# Side-chain chemistry at a nanobody interface with a cupin protein

The starting design is a 126-residue nanobody directed at a cupin domain-containing protein from Eubacteriales. All structures and outcomes here are computed predictions, and none is a measurement.

Target sequence: MKADLVDNYLLSNIFQKLPDASEFECEEDLLTKGPLRISRILSRGQTSQVYEQEEDEWVMLLVGEAEIAFPDEHGHSIALRSGDFIFLQAGRRHQVTRTSDPCLWLCVFFAADSE

Starting nanobody: QVQLVESGGGLVQAGGSLRLSCAVSGRTRSINQVGWFRQAPGKEREFVATIYWSSDKALYADSVKGRFTISRDTAKNMVFLQMNSLKIEDTALYYCAVIKRSRRALQPDEDYYDYWGQGTQVTVSS

This is the structural model for those sequences.
Amino acid sequence: MKADLVDNYLLSNIFQKLPDASEFECEEDLLTKGPLRISRILSRGQTSQVYEQEEDEWVMLLVGEAEIAFPDEHGHSIALRSGDFIFLQAGRRHQVTRTSDPCLWLCVFFAADSE
Amino acid sequence: QVQLVESGGGLVQAGGSLRLSCAVSGRTRSINQVGWFRQAPGKEREFVATIYWSSDKALYADSVKGRFTISRDTAKNMVFLQMNSLKIEDTALYYCAVIKRSRRALQPDEDYYDYWGQGTQVTVSS
């Protein structure tokens, strides 16, 4: 049983085994643990609906470029490139208005009222 | 803190039509998607259709595509499932369900849905 204990977790690589996202963005949960959720999202030019979410979100763009707009803030938008990250506070409406092909995201969601 | 109430189920002959309604109440401002699932006796619950709350984009199970249409009325907090060309195989308890968590993709997997209704029975007879 010693070998089984050494292999408690499988090694994974966020850049490997990317799904086909040609029609719709693809979203995959990498970890779900209590209120914490970590997801990989692959976009290929898609935009999103306007989100008004109850979760806090920390999001990093790993590959490519994107734009996020904030409709309640006079249409203010930000551009992201690889390595950029931003905190999207719960309740702050936002919309992804541009993604490159490819565009790979690392998203971390957690409870807004964590204390 | 979302409540869902389905209605519109009943007995219908094969080839007929039926329209299901789902009334959504409570904290509705952050709804991401609303979907329909169904469960026949002795079978696993299966995906039927889902729609984004903020847009008209929808996803359908292959078994219902072309026959069923999901729609929503955000002003009335209602979601509908128009079922045409009904088959005996469509007999099931139909549930509506809501995703409130942030999700970008349309989600056919029931594990992603946060709130569920109690269901409405659809029975298709020959």

Residues are numbered sequentially along each chain, not by an antibody scheme. The binder's CDR3 loop, from Lys100 to Ala105, lies against a largely acidic target surface that includes Glu25, Glu27, Asp29 and Glu54. CDR1 meets the target's Gln49, Glu52 and Glu54, while CDR2 rests beside Gln49. Each variant is built from the running best and compared with it.

## 1. R104D

The binder's Arg104, in CDR3, pairs with the target's Glu25, lies against Ile41, Tyr51 and Trp105, and hydrogen-bonds to Glu27 through its backbone. With aspartate here, computed binding goes down sharply, and no reliable pose emerges. The short, negative side chain probably cannot cover the hydrophobic patch and is repelled by Glu25.

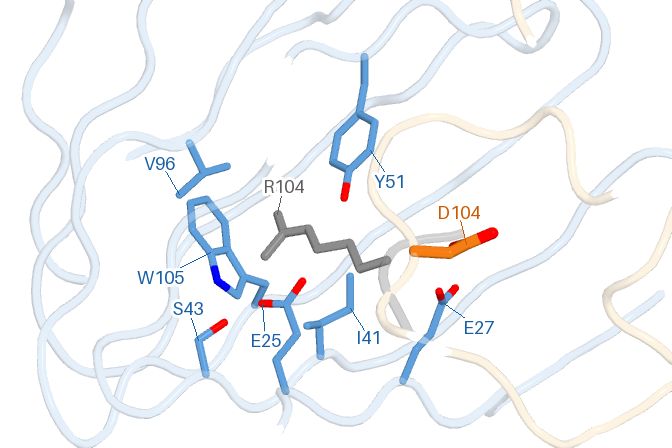
R104D near the target's Glu25, Ile41, Tyr51 and Trp105, with the old side chain gray, the new one orange and target residues blue. Dashes in these pictures mark polar contacts in a single prediction; some don't hold up in repeat predictions, and the text doesn't count them.

## 2. W53L and R101D

Trp53, in CDR2, only grazes the target's Gln49. Arg101, in CDR3, rests against the target's Glu55, near the like-charged Arg37. The variant underperforms in silico, and its placement is uncertain. An added acid may suit this acidic surface poorly, though either edit could be responsible.

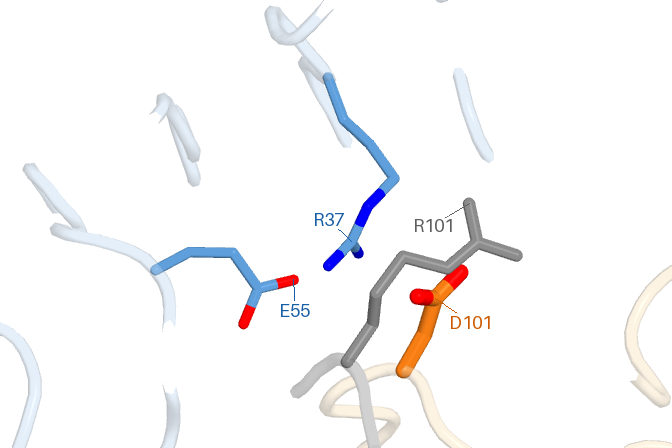
R101D with the target's Arg37 and Glu55.

## 3. S54G and Q107M

Ser54, in CDR2, touches the target's Gln49 and hydrogen-bonds to it and to the Val50 backbone. Gln107, in CDR3, brushes the target's Glu27. Computed binding goes up, and both edits are carried forward. Gly54 keeps only the backbone bond to Gln49, while Met107 and the binder's Ala105 settle against Glu27, the alanine also reaching Cys26. A snugger CDR3 may account for the gain, but neither edit is tested alone.

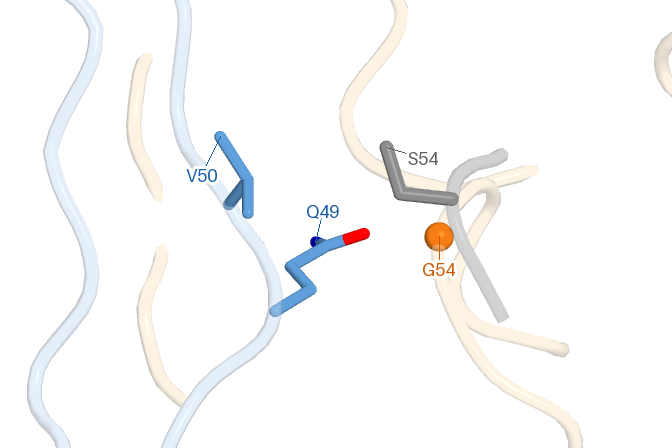
S54G with the target's Gln49 and Val50.

## 4. S30G and D109T

Ser30, in CDR1, touches and hydrogen-bonds to the target's Glu54, whereas Asp109, in CDR3, has no lasting target contact. This pair underperforms the running best in silico. The pose shifts, with Gly30 forming backbone bonds to the target's Tyr51 and Glu52, and the binder's Ser102 losing its bonds to Arg37 and Gln53. The serine hydroxyl may have steadied the pose, although Thr109, still clear of the target, could act indirectly.

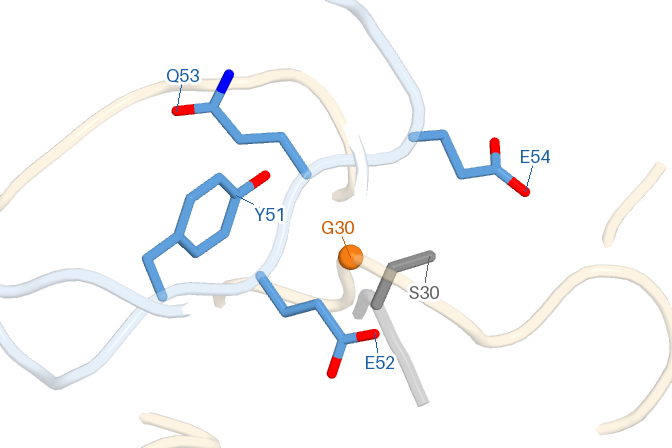
S30G with the target's Tyr51, Glu52, Gln53 and Glu54.

## 5. R27V and A105T

Arg27, in CDR1, forms a salt bridge with the target's Glu54. Ala105, in CDR3, sits against the target's Cys26 and Glu27, with a backbone bond to the latter. Computed binding goes down. Thr105 keeps those contacts and adds Glu25, but Val27 scarcely reaches Glu54. The lost charge pair is a plausible cause, as is strain from the branched threonine.

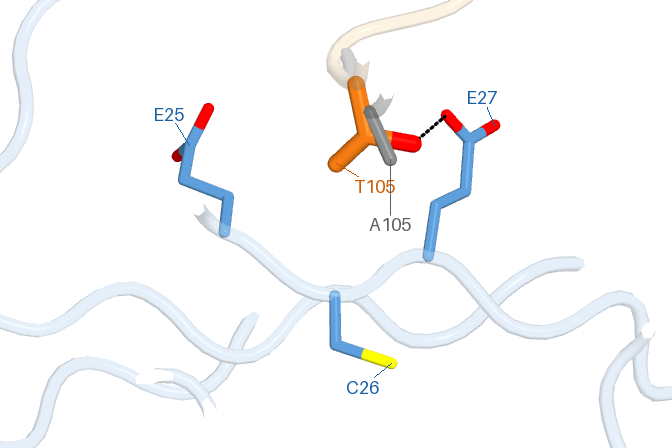
A105T with the target's Glu25, Cys26 and Glu27.

## 6. S102R

Ser102, in CDR3, touches the target's Gln53 and Phe109 and hydrogen-bonds to Arg37, Gln53 and Glu55. The arginine variant outperforms the running best in silico and replaces it. Arg102 gives up the Glu55 bond but lies along the target's Tyr51 and forms a salt bridge with Glu57. Its length apparently lets it cover aromatic surface and reach an acid that serine cannot.

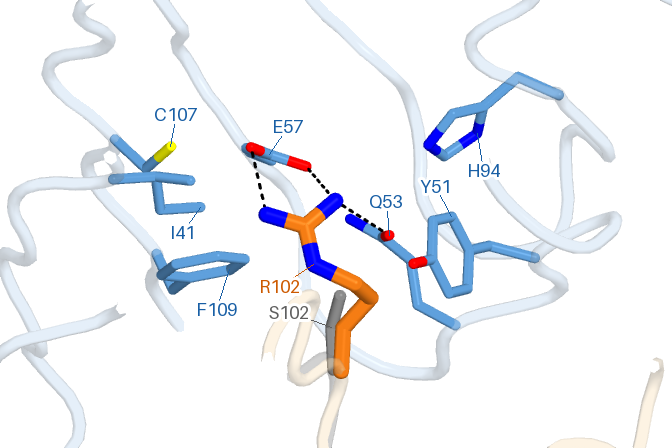
S102R with target residues including Tyr51, Gln53, Glu57 and Phe109.

## 7. D109I

The binder's Asp109 now makes only glancing contact with the target's Met1. Isoleucine sends computed binding steeply down, leaving no dependable pose. Target contacts do not explain this. The aspartate may help shape CDR3, which would also fit the decline with D109T in variant 4.

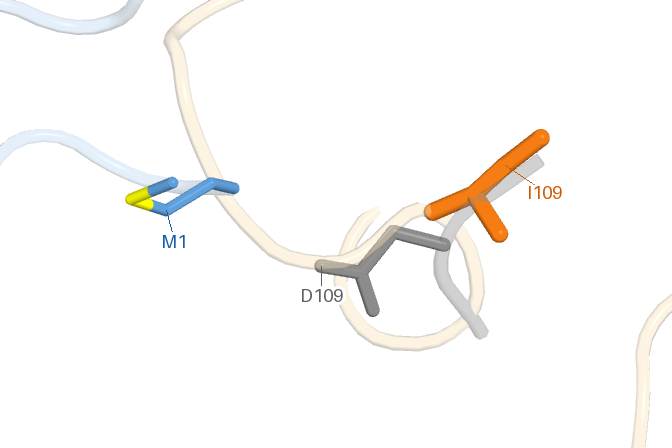
D109I laid onto the earlier design's pose, with the target's Met1.

## 8. R101G

In the running best, the binder's Arg101 leans on the target's Arg37, despite their like charges, and forms a salt bridge with Glu55. The glycine variant underperforms by a wide margin in silico. Gly101 retains just a trace of contact with Glu55. Arginine's contacts probably outweigh any repulsion from Arg37, and glycine may also loosen the loop.

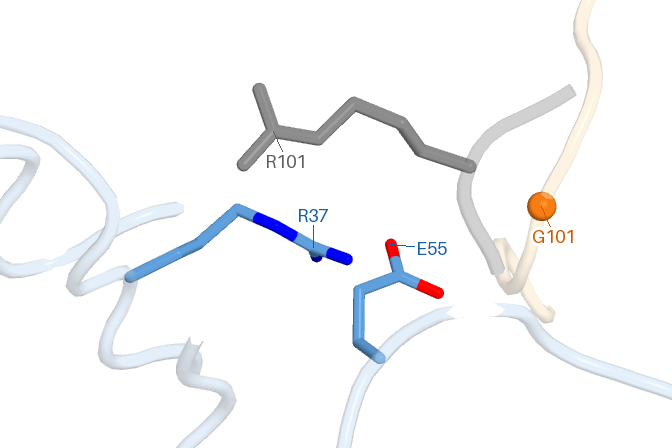
R101G with the target's Arg37 and Glu55.

## 9. N32S and Q33L

In CDR1, Asn32 hydrogen-bonds through its backbone to the target's Gln49, and Gln33 has no persistent target contact. Computed binding goes up substantially, and both edits join the running best. Their own contacts are unchanged, but the binder's Arg103 gains a backbone bond to Tyr51 and Arg104 reaches Val96, while Arg102 loses its bond to Gln53. One or both edits may help seat CDR3 indirectly.

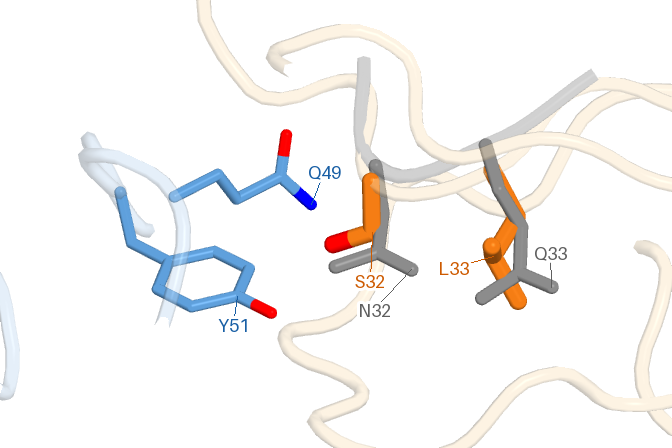
N32S and Q33L with the target's Gln49 and Tyr51.

## 10. R27K and R104L

By now the binder's Arg27 only skims the target's Glu54. Arg104 retains its original partners, touches Val96 and hydrogen-bonds to Ser43. In silico the variant underperforms heavily, and no trustworthy pose is found. Leucine is the likelier cause, since it offers hydrophobic bulk but cannot pair with Glu25 or Ser43, though R27K is not separately tested.

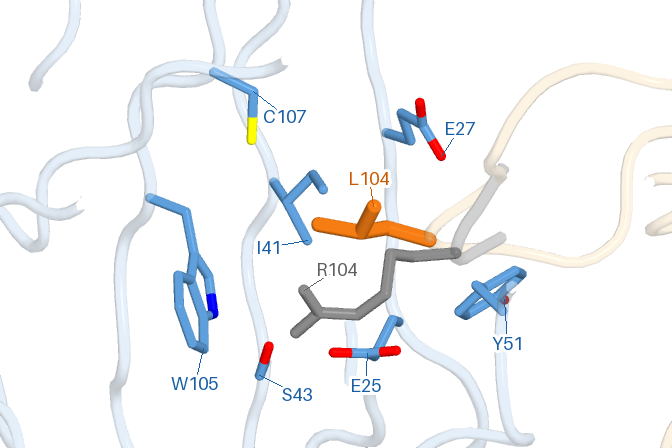
R104L laid onto the earlier design's pose, with target residues including Glu25, Ser43, Tyr51 and Trp105.

## 11. R29H and A105P

Arg29, in CDR1, lies against the target's Glu52 and forms a salt bridge with it. The binder's Ala105 still has its backbone bond to Glu27. Computed binding goes far down, with no settled pose. Proline lacks the amide hydrogen that this bond may need, and histidine is shorter than arginine and mostly neutral, so either could be the cause.

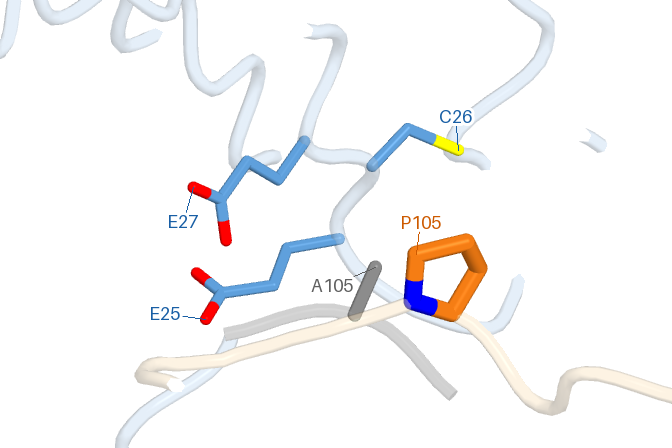
A105P with the target's Glu25, Cys26 and Glu27.

## 12. R102Y

The binder's Arg102 lies across the target's Tyr51, Gln53 and Phe109 and pairs with Glu57. The tyrosine variant greatly underperforms in silico. Tyr102 covers the same surface but loses the salt bridge, and the binder's Ser32 and Gly54 release Gln49. Serine was tolerated here without that bridge, so the rigid ring may add a poor fit to the loss of charge.

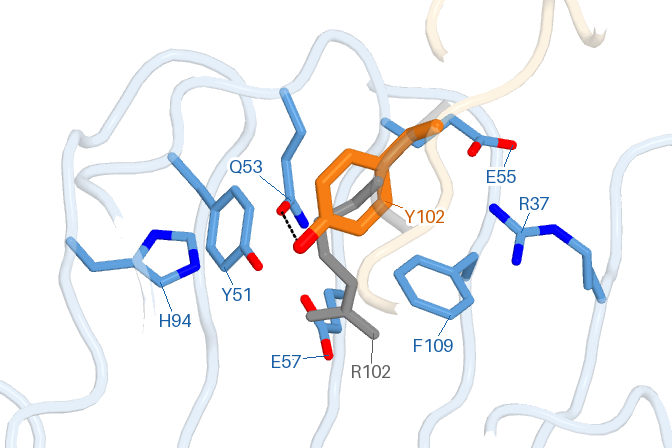
R102Y with target residues including Tyr51, Gln53, Glu57 and Phe109.

## 13. R29L and R104T

These edits replace the binder arginines that pair with the target's Glu52 and Glu25, respectively. A large drop takes computed binding down, and the complex cannot be placed reliably. Both salt bridges become impossible, and threonine is probably too short to span the target's Ile41, Tyr51 and Trp105. The result echoes the other Arg104 replacements without isolating either edit.

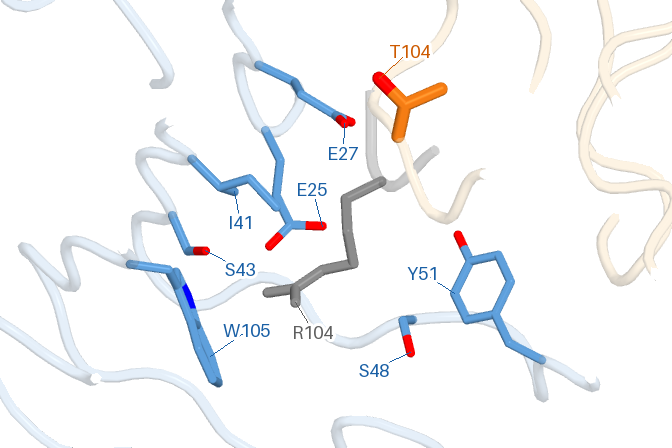
R104T laid onto the earlier design's pose, with target residues including Glu25, Ile41, Tyr51 and Trp105.

## 14. R101N and L106W

In CDR3, Arg101 rests against the target's Arg37 and Leu106 against its Phe24. The variant underperforms markedly in silico. In a shifted pose, Asn101 bonds to the target's Glu54 backbone, Trp106 merely brushes Glu25 through Glu27, and the binder's Arg102 leaves Gln53 and Phe109. Losing Arg101 may suffice, as variant 8 suggests, but the bulky tryptophan could also displace the loop.

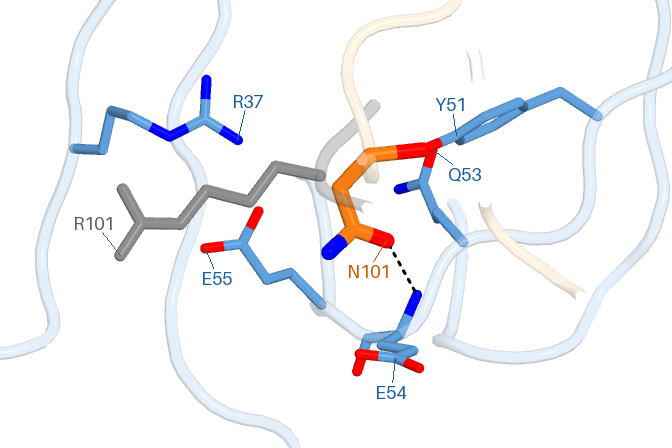
R101N with target residues including Arg37, Glu54 and Glu55.

## 15. S32A and M107D

The binder's Ser32 has a backbone bond to the target's Gln49, and Met107 rests against Glu27. Computed binding stays about level, so the running best is retained. Ala32 preserves the bond, which needs no hydroxyl. Asp107 loses contact with the target, but the binder's Arg103 draws closer to Glu27, perhaps compensating.

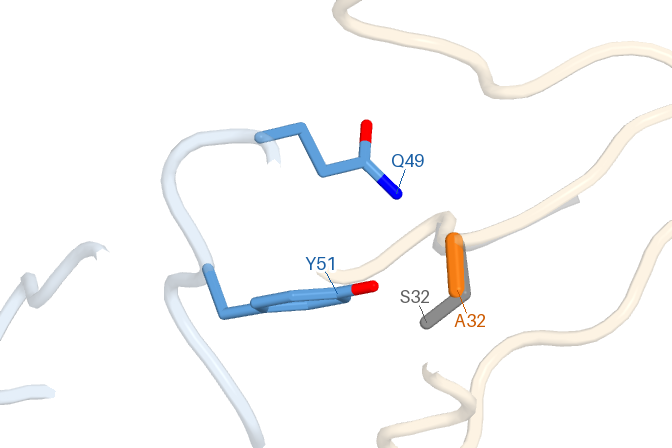
S32A with the target's Gln49 and Tyr51.

## The resulting design

The best design overall is variant 9, which carries N32S, Q33L, S54G, S102R and Q107M. It far outperforms the start in silico, and its interface is predicted with confidence.

Final nanobody: QVQLVESGGGLVQAGGSLRLSCAVSGRTRSISLVGWFRQAPGKEREFVATIYWGSDKALYADSVKGRFTISRDTAKNMVFLQMNSLKIEDTALYYCAVIKRRRRALMPDEDYYDYWGQGTQVTVSS

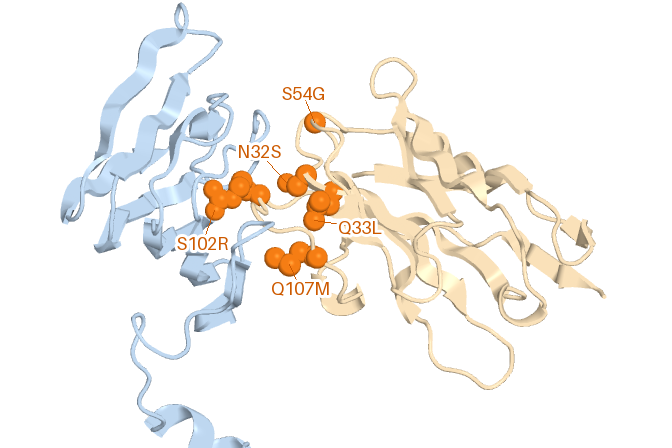
The whole final complex, with the target pale blue, the binder pale orange and side chains that differ from the start as orange spheres.

## What this target wants from a binder

The predictions favor long, positive CDR3 side chains that both cover hydrophobic surface and reach acids. The binder's Arg104 spans Ile41, Tyr51, Val96 and Trp105 while pairing with Glu25, and Arg102 crosses Tyr51 and Phe109 to reach Glu57. Arg101 is favored despite the target's nearby Arg37. Arg103, never edited, pairs with Glu27 and Asp29.

Around this core, the modelled binder uses Arg29 against Glu52, Ser30 and Lys100 against Glu54, Ala105 against Glu27 and Leu106 against Phe24. Small residues at binder positions 32 and 54 suffice for backbone bonds to Gln49, and position 107 appears tolerant. Evidence for these positions is weaker, coming from paired edits or contacts alone.

The predictions argue against shortening the CDR3 arginines or removing their charge, placing tyrosine at 102, or making Asp109 hydrophobic despite its minimal target contact. Less certainly, they discourage proline at 105 and tryptophan at 106.